Side-chain replacements in a minibinder against CheD

The target is a probable chemoreceptor glutamine deamidase, CheD, from Planctomycetia.

Target sequence: MTTPRPAESARFHAAALGIGEIGVGRDQGQLRTFVGSCVGLALYDRRIRIAGLAHIMLPDSQGAGTPAGKYVDTAIPEMLRLLTALAGGATLRLSAKMAGGARMFATQAGIPIGDQNVRAIEQALGLLGIPVLARECGGSRGRRLSFDIATTELTIESLGLPPTTV

The starting design is a 75-residue minibinder: MKLRFRVNFEYMDDDEEFEFDMSGIYDADTDELINAEFDGDEEHTASDEKFEDFLKGAIDRVKDIAKYYLKKALQ

Co-folded model of the target and the binder:
């Protein structure tokens, strides 16, 4: 008799990445998060089955810097460091998928924070030559994200809508 | 400095989904939310404890975002 799956359910909820957290894995598994104005950013190498997922909240650290995963300018370098270490000397050829950046926070000042997050991520990835192969950004709905390391599929679920996979 | 805001929060897990709006003013001098108002679906399947934990997190996130905007305004 295998152990009851309450550990898997608890691990599923406990393993969902919170704000500023980065998860990485190799070969198989799921990386999960829920985002509103934050962005879930997956970086992966399909050939060697290495991937990471970050839950990024703000476009730049403005000197704060911790946790690294909270800000675009610190999260992407940290993801690269973690993935490079996991690769164990193999050359990485990364692609990206991303979702989130919803307009769920409004103020009279400036561009919506979700839009700012998306812009900052695309700018950083562009400078690094990392192609974004799928993006489901903007809108006004929160998104539950699951990235499958083996298939490199990103499954996206919003309240009241059927899930989609990209 | 003060920042007027409105935010929509959504929560979803395997068992329950809910949403609500929050609006008010963030006061950077006190690090507090002033005149916070909530509008949304008050019926939910979450336990009171889970909802209260979510609300605490939502308040912290509002403060973080508001601080980000205010720091940008000072640059």
């Amino acid at each position: 008799m295998t152990t009851p799956r309450p550990a898997e359910s608890a691990r599923f909820h406990a393993a969902a990445l919170g704000i500023g957290e980065i998860g990485v894995g190799r070969d198989q598994g799921q990386l999960r998060t829920f985002v509103g104005s934050c962005v879930g950013l997956a970086l992966y190498d399909r050939r060697i089955r290495i991937a990471g997922l970050a839950h990024i909240m703000l476009p730049d650290s403005q000197g704060a810097g911790t946790p690294a995963g909270k800000y675009v300018d610190t999260a992407i370098p940290e993801m690269l460091r973690l993935l490079t270490a996991l690769a164990g000397g193999a050359t990485l050829r990364l692609s990206a998928k991303m979702a989130g950046g919803a307009r769920m926070f409004a103020t009279q000042a400036g561009i919506p924070i979700g839009d700012q997050n998306v812009r900052a991520i695309e700018q950083a990835l562009g400078l690094l030559g990392i192609p974004v192969l799928a993006r489901e950004c903007g809108g006004s709905r929160g998104r539950r994200l699951s990235f499958d390391i083996a298939t490199t599929e990103l499954t996206i679920e919003s309240l009241g809508l059927p899930p989609t996979t990209v | 400095m003060k920042l007027r805001f409105r935010v929509n929060f959504e929560y979803m897990d395997d068992d329950e989904e809910f949403e609500f709006d929050m609006s008010g003013i963030y006061d950077a001098d006190t690090d507090e939310l002033i005149n916070a108002e909530f509008d949304g679906d008050e019926e939910h399947t979450a336990s009171d404890e889970k909802f209260e934990d979510f609300l605490k997190g939502a308040i912290d996130r509002v403060k973080d975002i508001a601080k980000y905007y205010l720091k940008k305004a000072l640059q």

The binder's first strand pairs with the backbone of target residues M104 to T107 and continues toward target F34, R144 and L159. Its helix lies against target M57 to Q62 and I113, and both strand and helix touch target F105. All structures and outcomes here are computer predictions, not measurements. Each mutant is made from and compared with the best design so far, called the parent.

1. In the M12V mutant, binding is predicted to be weaker than in the parent. Binder M12, on the first strand, lies against target F34, R144 and E157 to L159. The mutant cannot be placed reliably, but a short, branched valine probably lacks the reach to cover this patch. The parent stays.

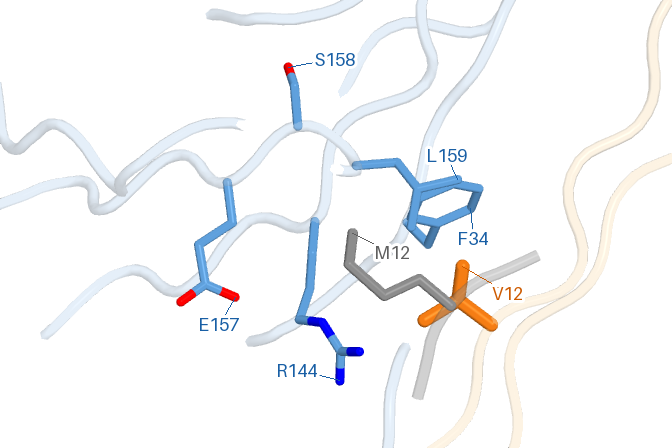
M12V near target F34, R144 and E157 to L159, with the old side chain gray, the new one orange and the target's residues blue. In every panel, a dashed line is a polar contact in that particular model; the discussion ignores those that don't recur across predictions.

2. Bearing F5S, F18Y and Y69N, the binder is predicted to bind far less strongly, and its position becomes uncertain. In the parent, strand residue F5 and helix residue Y69 both touch target F105, while F18 has no lasting contact. Losing two interface rings is a plausible cause, though this mutant cannot separate the replacements. None is kept.

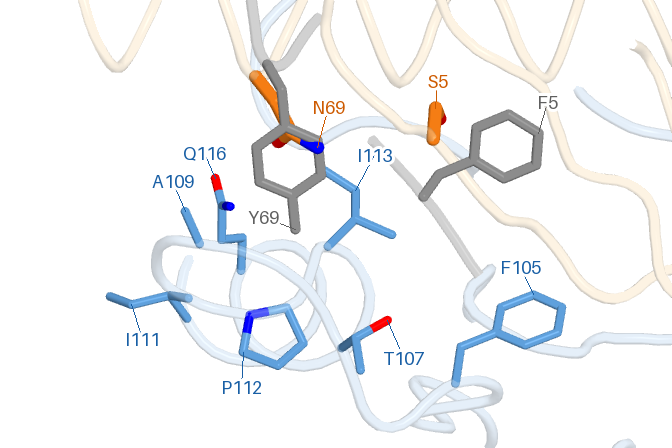
Y69N and F5S near target F105, T107, A109 and I113.

3. Mutant Y69F has far lower predicted affinity than the parent. Binder Y69 nestles among target F105, T107, A109 and I113 and hydrogen-bonds to the backbone of I111 and I113. Phenylalanine lacks only the hydroxyl, yet no dependable pose emerges, suggesting that this group anchors the helix. Tyrosine stays.

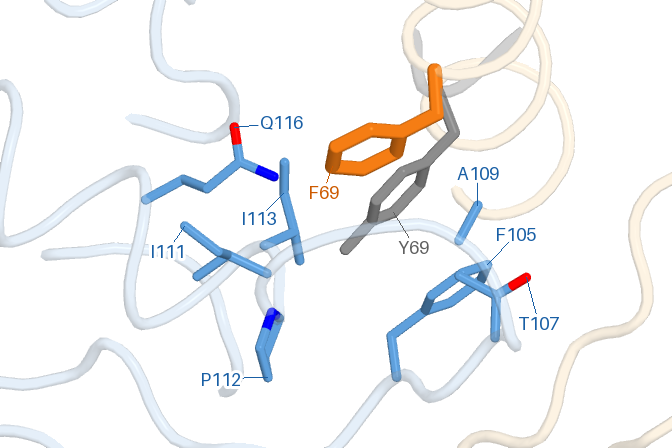
Y69F, laid onto the parent's pose, near target F105, I111 and I113.

4. With F5M, the modelled binding is far weaker than in the parent. Binder F5 rests against target F105, and the mutant has no convincing placement. Methionine is hydrophobic, but like serine it offers no flat ring, which this site seems to need. F5 is retained.

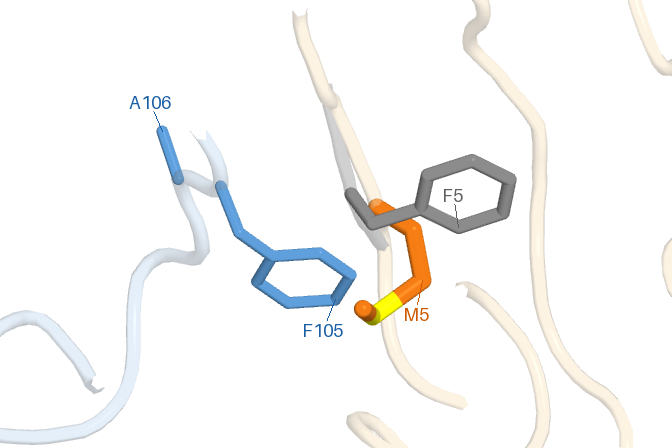
F5M, laid onto the parent's pose, near target F105 and A106.

5. Bearing V7A, the binder is expected to bind more strongly. This strand position touches target F105 as either residue, while binder E10 loses contact with target L159, and binder M12 with target R144. The contacts do not explain the gain, though a smaller side chain may let the strand settle more comfortably. This mutant becomes the parent.

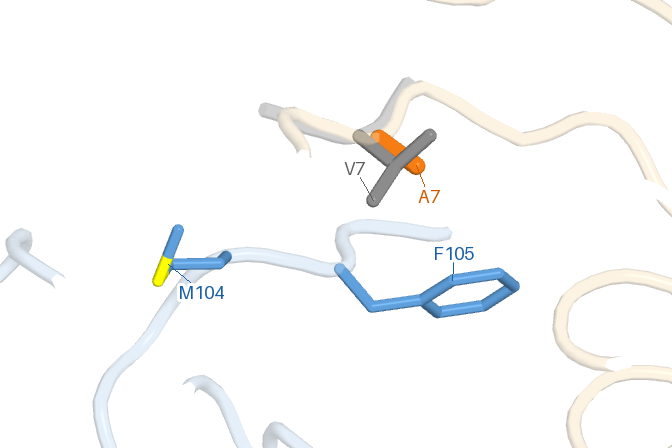
V7A beside target M104 and F105.

6. The mutant with E10Q, V62A and Y68W has higher predicted affinity. On the strand, Q10 keeps the hydrogen bond to target G142's backbone but gives up the salt bridge to R141 and the contact with F34. On the helix, binder A62 only grazes target F105, against which valine packed. Binder W68 trades a hydrogen bond to target Q116 for packing, still covers L58 to D60, Q62 and I113, and adds hydrogen bonds to D60's backbone and, through its own backbone, to Q62. The larger ring may help, but its contribution is not isolated. All three replacements are carried forward.

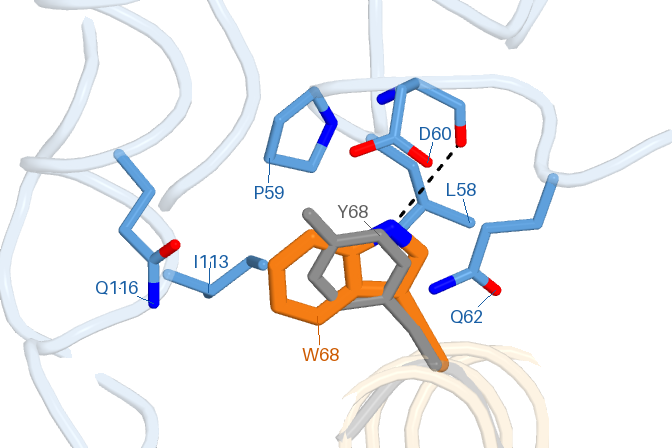
Y68W among target L58, P59, D60, Q62, I113 and Q116.

7. In the L3F mutant, predicted binding is weaker than in the parent. Near the start of the strand, leucine touches target T107, and phenylalanine also reaches F105 and A109. Binder N8 gains packing on target M104, but binder Y69 loses contact with target G110. The added bulk may disturb the seating of Y69, so extra contacts need not help. L3 stays.

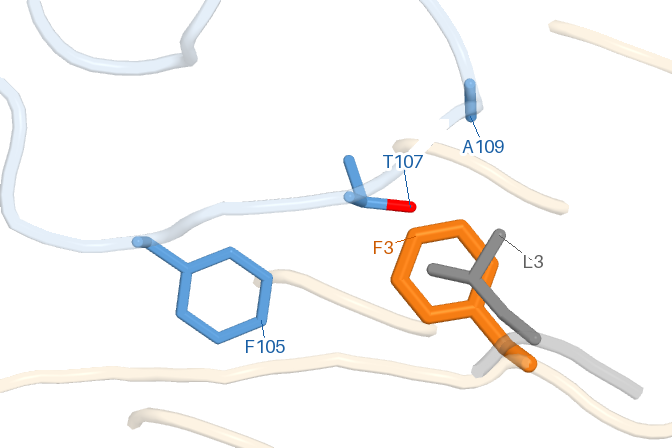
L3F near target F105, T107 and A109.

8. Bearing R6N, the binder is predicted to bind about as strongly as before. Either residue pairs with target A106 backbone to backbone, which probably explains why the side chain matters little. Binder Y69 picks up contact with target A109, without evident benefit. The parent is unchanged.

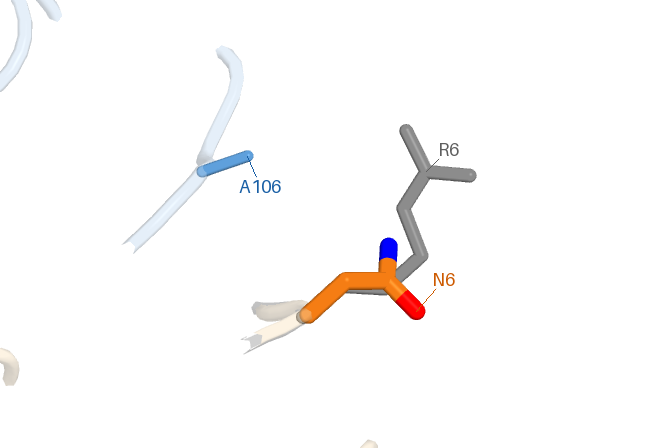
R6N beside target A106.

9. Mutant A7V has lower computed affinity than the parent. Restoring valine to the strand leaves the contact with target F105 in place. The preference for alanine thus holds in a second background, perhaps because space here is tight. A7 remains.

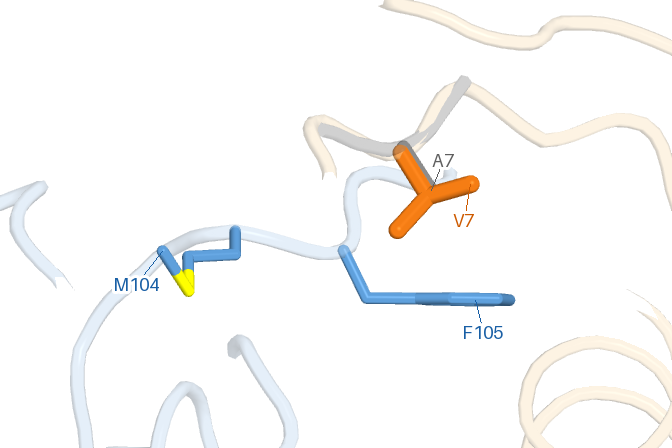
A7V beside target M104 and F105.

10. With N8Y, Q10L and K71R, binding is modelled as weaker. Binder Y8 keeps the backbone pairing with target M104 and adds packing there. Binder L10 touches target F34 in place of M104 and R141, and loses the hydrogen bond to G142. On the helix, R71 merely brushes target Q62 and A64, whereas lysine hydrogen-bonded to Q62's backbone. Binder W68 also loses its bond to target Q62, and binder D64 its packing on target M57. The lost hydrogen bonds may be the cost, but no single replacement can be blamed. The parent stays.

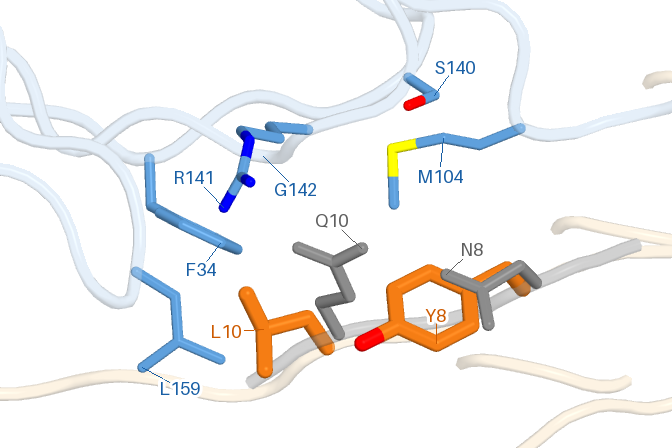
Q10L and N8Y near target F34, M104, R141 and G142.

11. Bearing R61Q, the binder is predicted to bind more strongly. Both side chains reach from the helix to target I19 and M57, and binder Y69 loses its contact with target G110, so the contacts offer no clear explanation. A neutral side chain may suit these hydrophobic neighbours better than a charged one. This mutant becomes the parent.

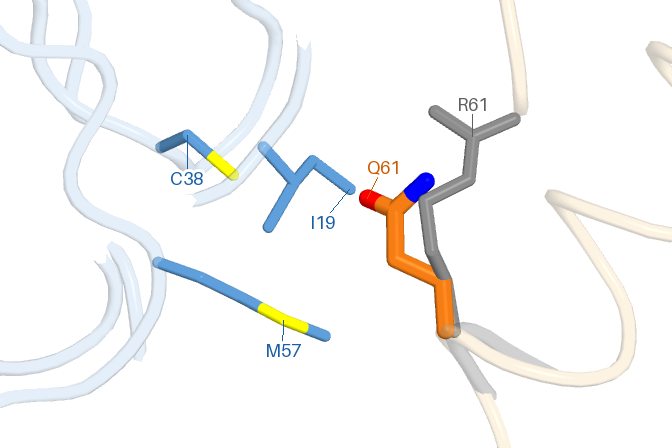
R61Q near target I19, C38 and M57.

12. Mutant E17Y has a predicted affinity similar to the parent's. From the second strand, glutamate and tyrosine both lean on target L159, a contact that apparently demands neither a charge nor a ring. E17 is kept.

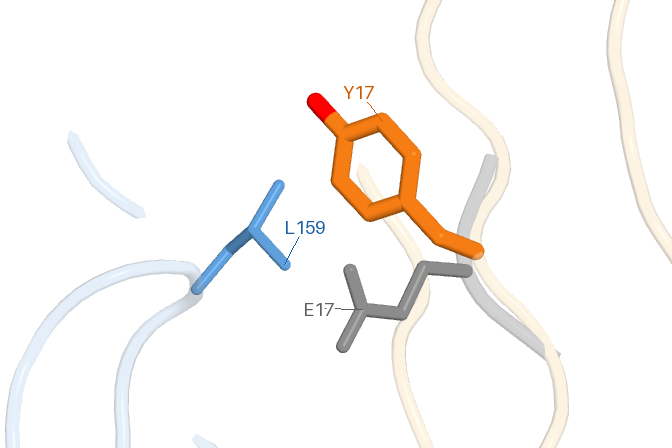
E17Y beside target L159.

13. In the mutant with R6K, D13L and W68F, expected binding is weaker. Binder K6 preserves the backbone pairing with target A106. In the loop, L13 loses aspartate's faint contact with target R144, and neighbouring D14 loses its salt bridge to that arginine. Binder F68 still covers target L58, P59, Q62 and I113, but lacks tryptophan's hydrogen bonds and its contacts with D60 and Q116. Either the loop or the ring change could be responsible. None is adopted.

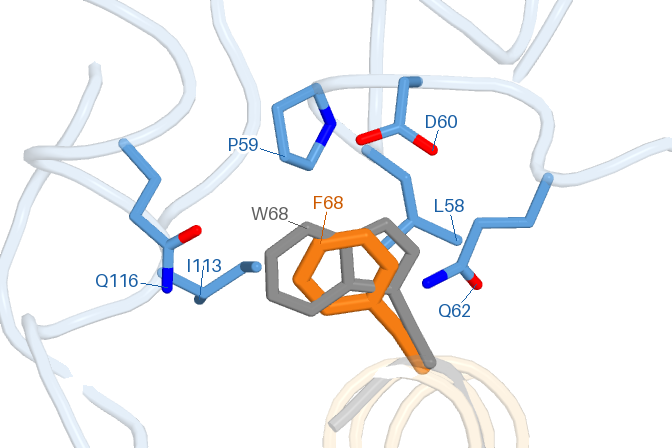
W68F among target L58, P59, D60, Q62, I113 and Q116.

14. Bearing L33I, the binder shows essentially unchanged predicted binding. Neither residue at this third-strand position makes lasting contact with the target, so little effect from such a conservative swap is unsurprising. The parent stands.

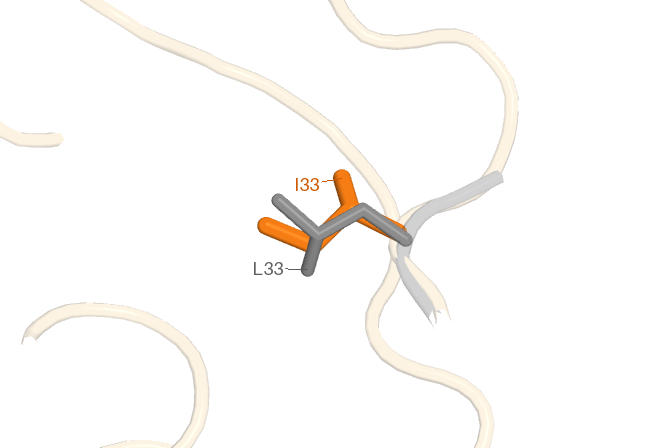
L33I, with no target residue close enough to be drawn.

15. The mutant with Q10R, I65T and K72H has far lower computed affinity and no trustworthy pose. In the parent, Q10 hydrogen-bonds to target G142, I65 packs against target M57, F105 and I113, and K72 only skims target Q62. Threonine would put a smaller, polar group into a hydrophobic cluster, and arginine might be repelled by target R141, but these possibilities are not separated. The parent stays.

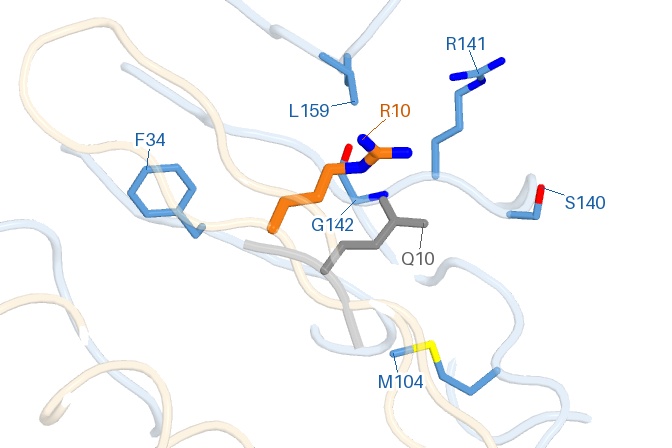
Q10R near target F34, M104, R141 and G142.

16. In the A66S mutant, predicted binding is about as strong as in the parent. This helix position scarcely reaches target F105 as either residue, so the added hydroxyl probably has little to gain or disturb. A66 stays.

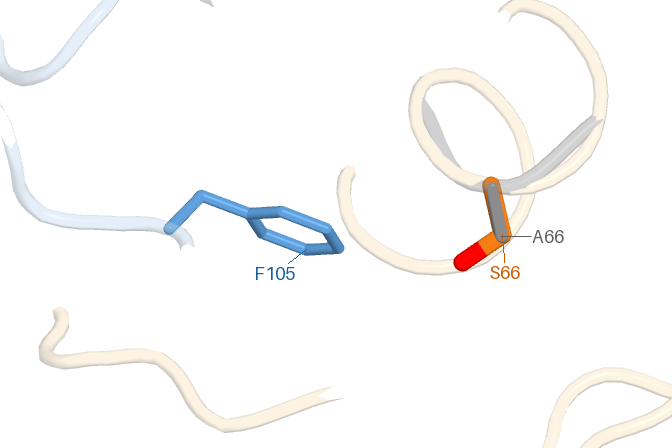
A66S near target F105.

17. Bearing F51A, the binder is expected to bind with much the same strength. This helix position has no persistent target contact before or after. Removing a large ring could still affect the binder's own stability, which this comparison does not address. F51 is retained.

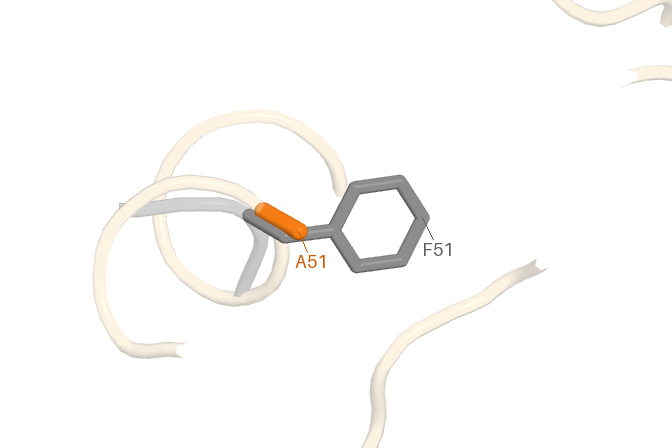
F51A, with no target residue close enough to be drawn.

18. Mutant G57E has a modelled affinity similar to the parent's. Glycine at this helix position makes no steady contact, whereas glutamate reaches target I19. A charged side chain against a hydrophobic one presumably adds little, and the replacement is not kept.

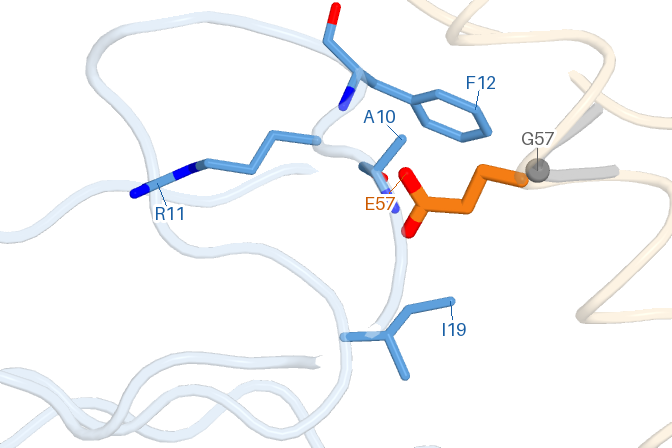
G57E near target A10, R11, F12 and I19.

The best design overall is mutant 11, which carries V7A, E10Q, R61Q, V62A and Y68W. It is predicted to bind far better than the starting design, with a confidently modelled interface.

Final sequence: MKLRFRANFQYMDDDEEFEFDMSGIYDADTDELINAEFDGDEEHTASDEKFEDFLKGAIDQAKDIAKWYLKKALQ

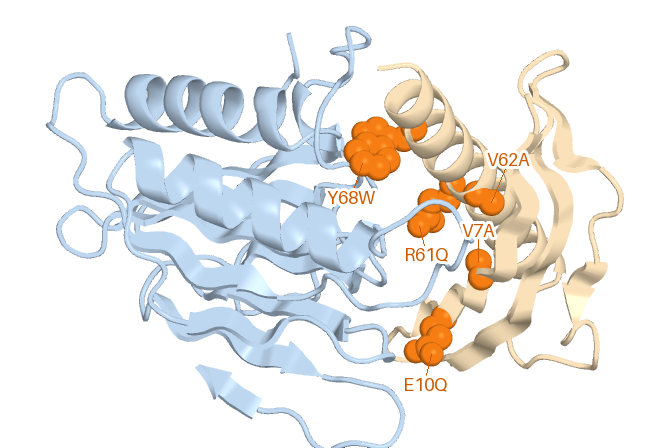
The final complex, with the target pale blue, the binder pale orange and the side chains that differ from the start as orange spheres.

For this target, the predictions favor a strand paired with the target backbone from M104 to T107, and hydrophobic residues gathered around target F105. There the binder does best with an aromatic F5, a small A7, and a Y69 whose hydroxyl can reach the backbone of target I111 and I113. A long M12 suits the patch between target F34 and L159, and a neutral Q61 suits target I19 and M57.

Other preferences are less certain because they come from combined replacements. They are a hydrophobic I65, a broad, hydrogen-bonding W68 against target L58 to Q62, and a polar Q10 that reaches target G142. The best design also retains salt bridges from binder D14 to target R144 and from binder D64 to target K70.

The predictions argue against removing the ring at binder position 5 or the hydroxyl at 69, shortening 12, or adding bulk at 3 and 7. Binder positions 6, 17, 33, 51, 57 and 66 tolerate the single replacements tried, but none of these improves predicted binding.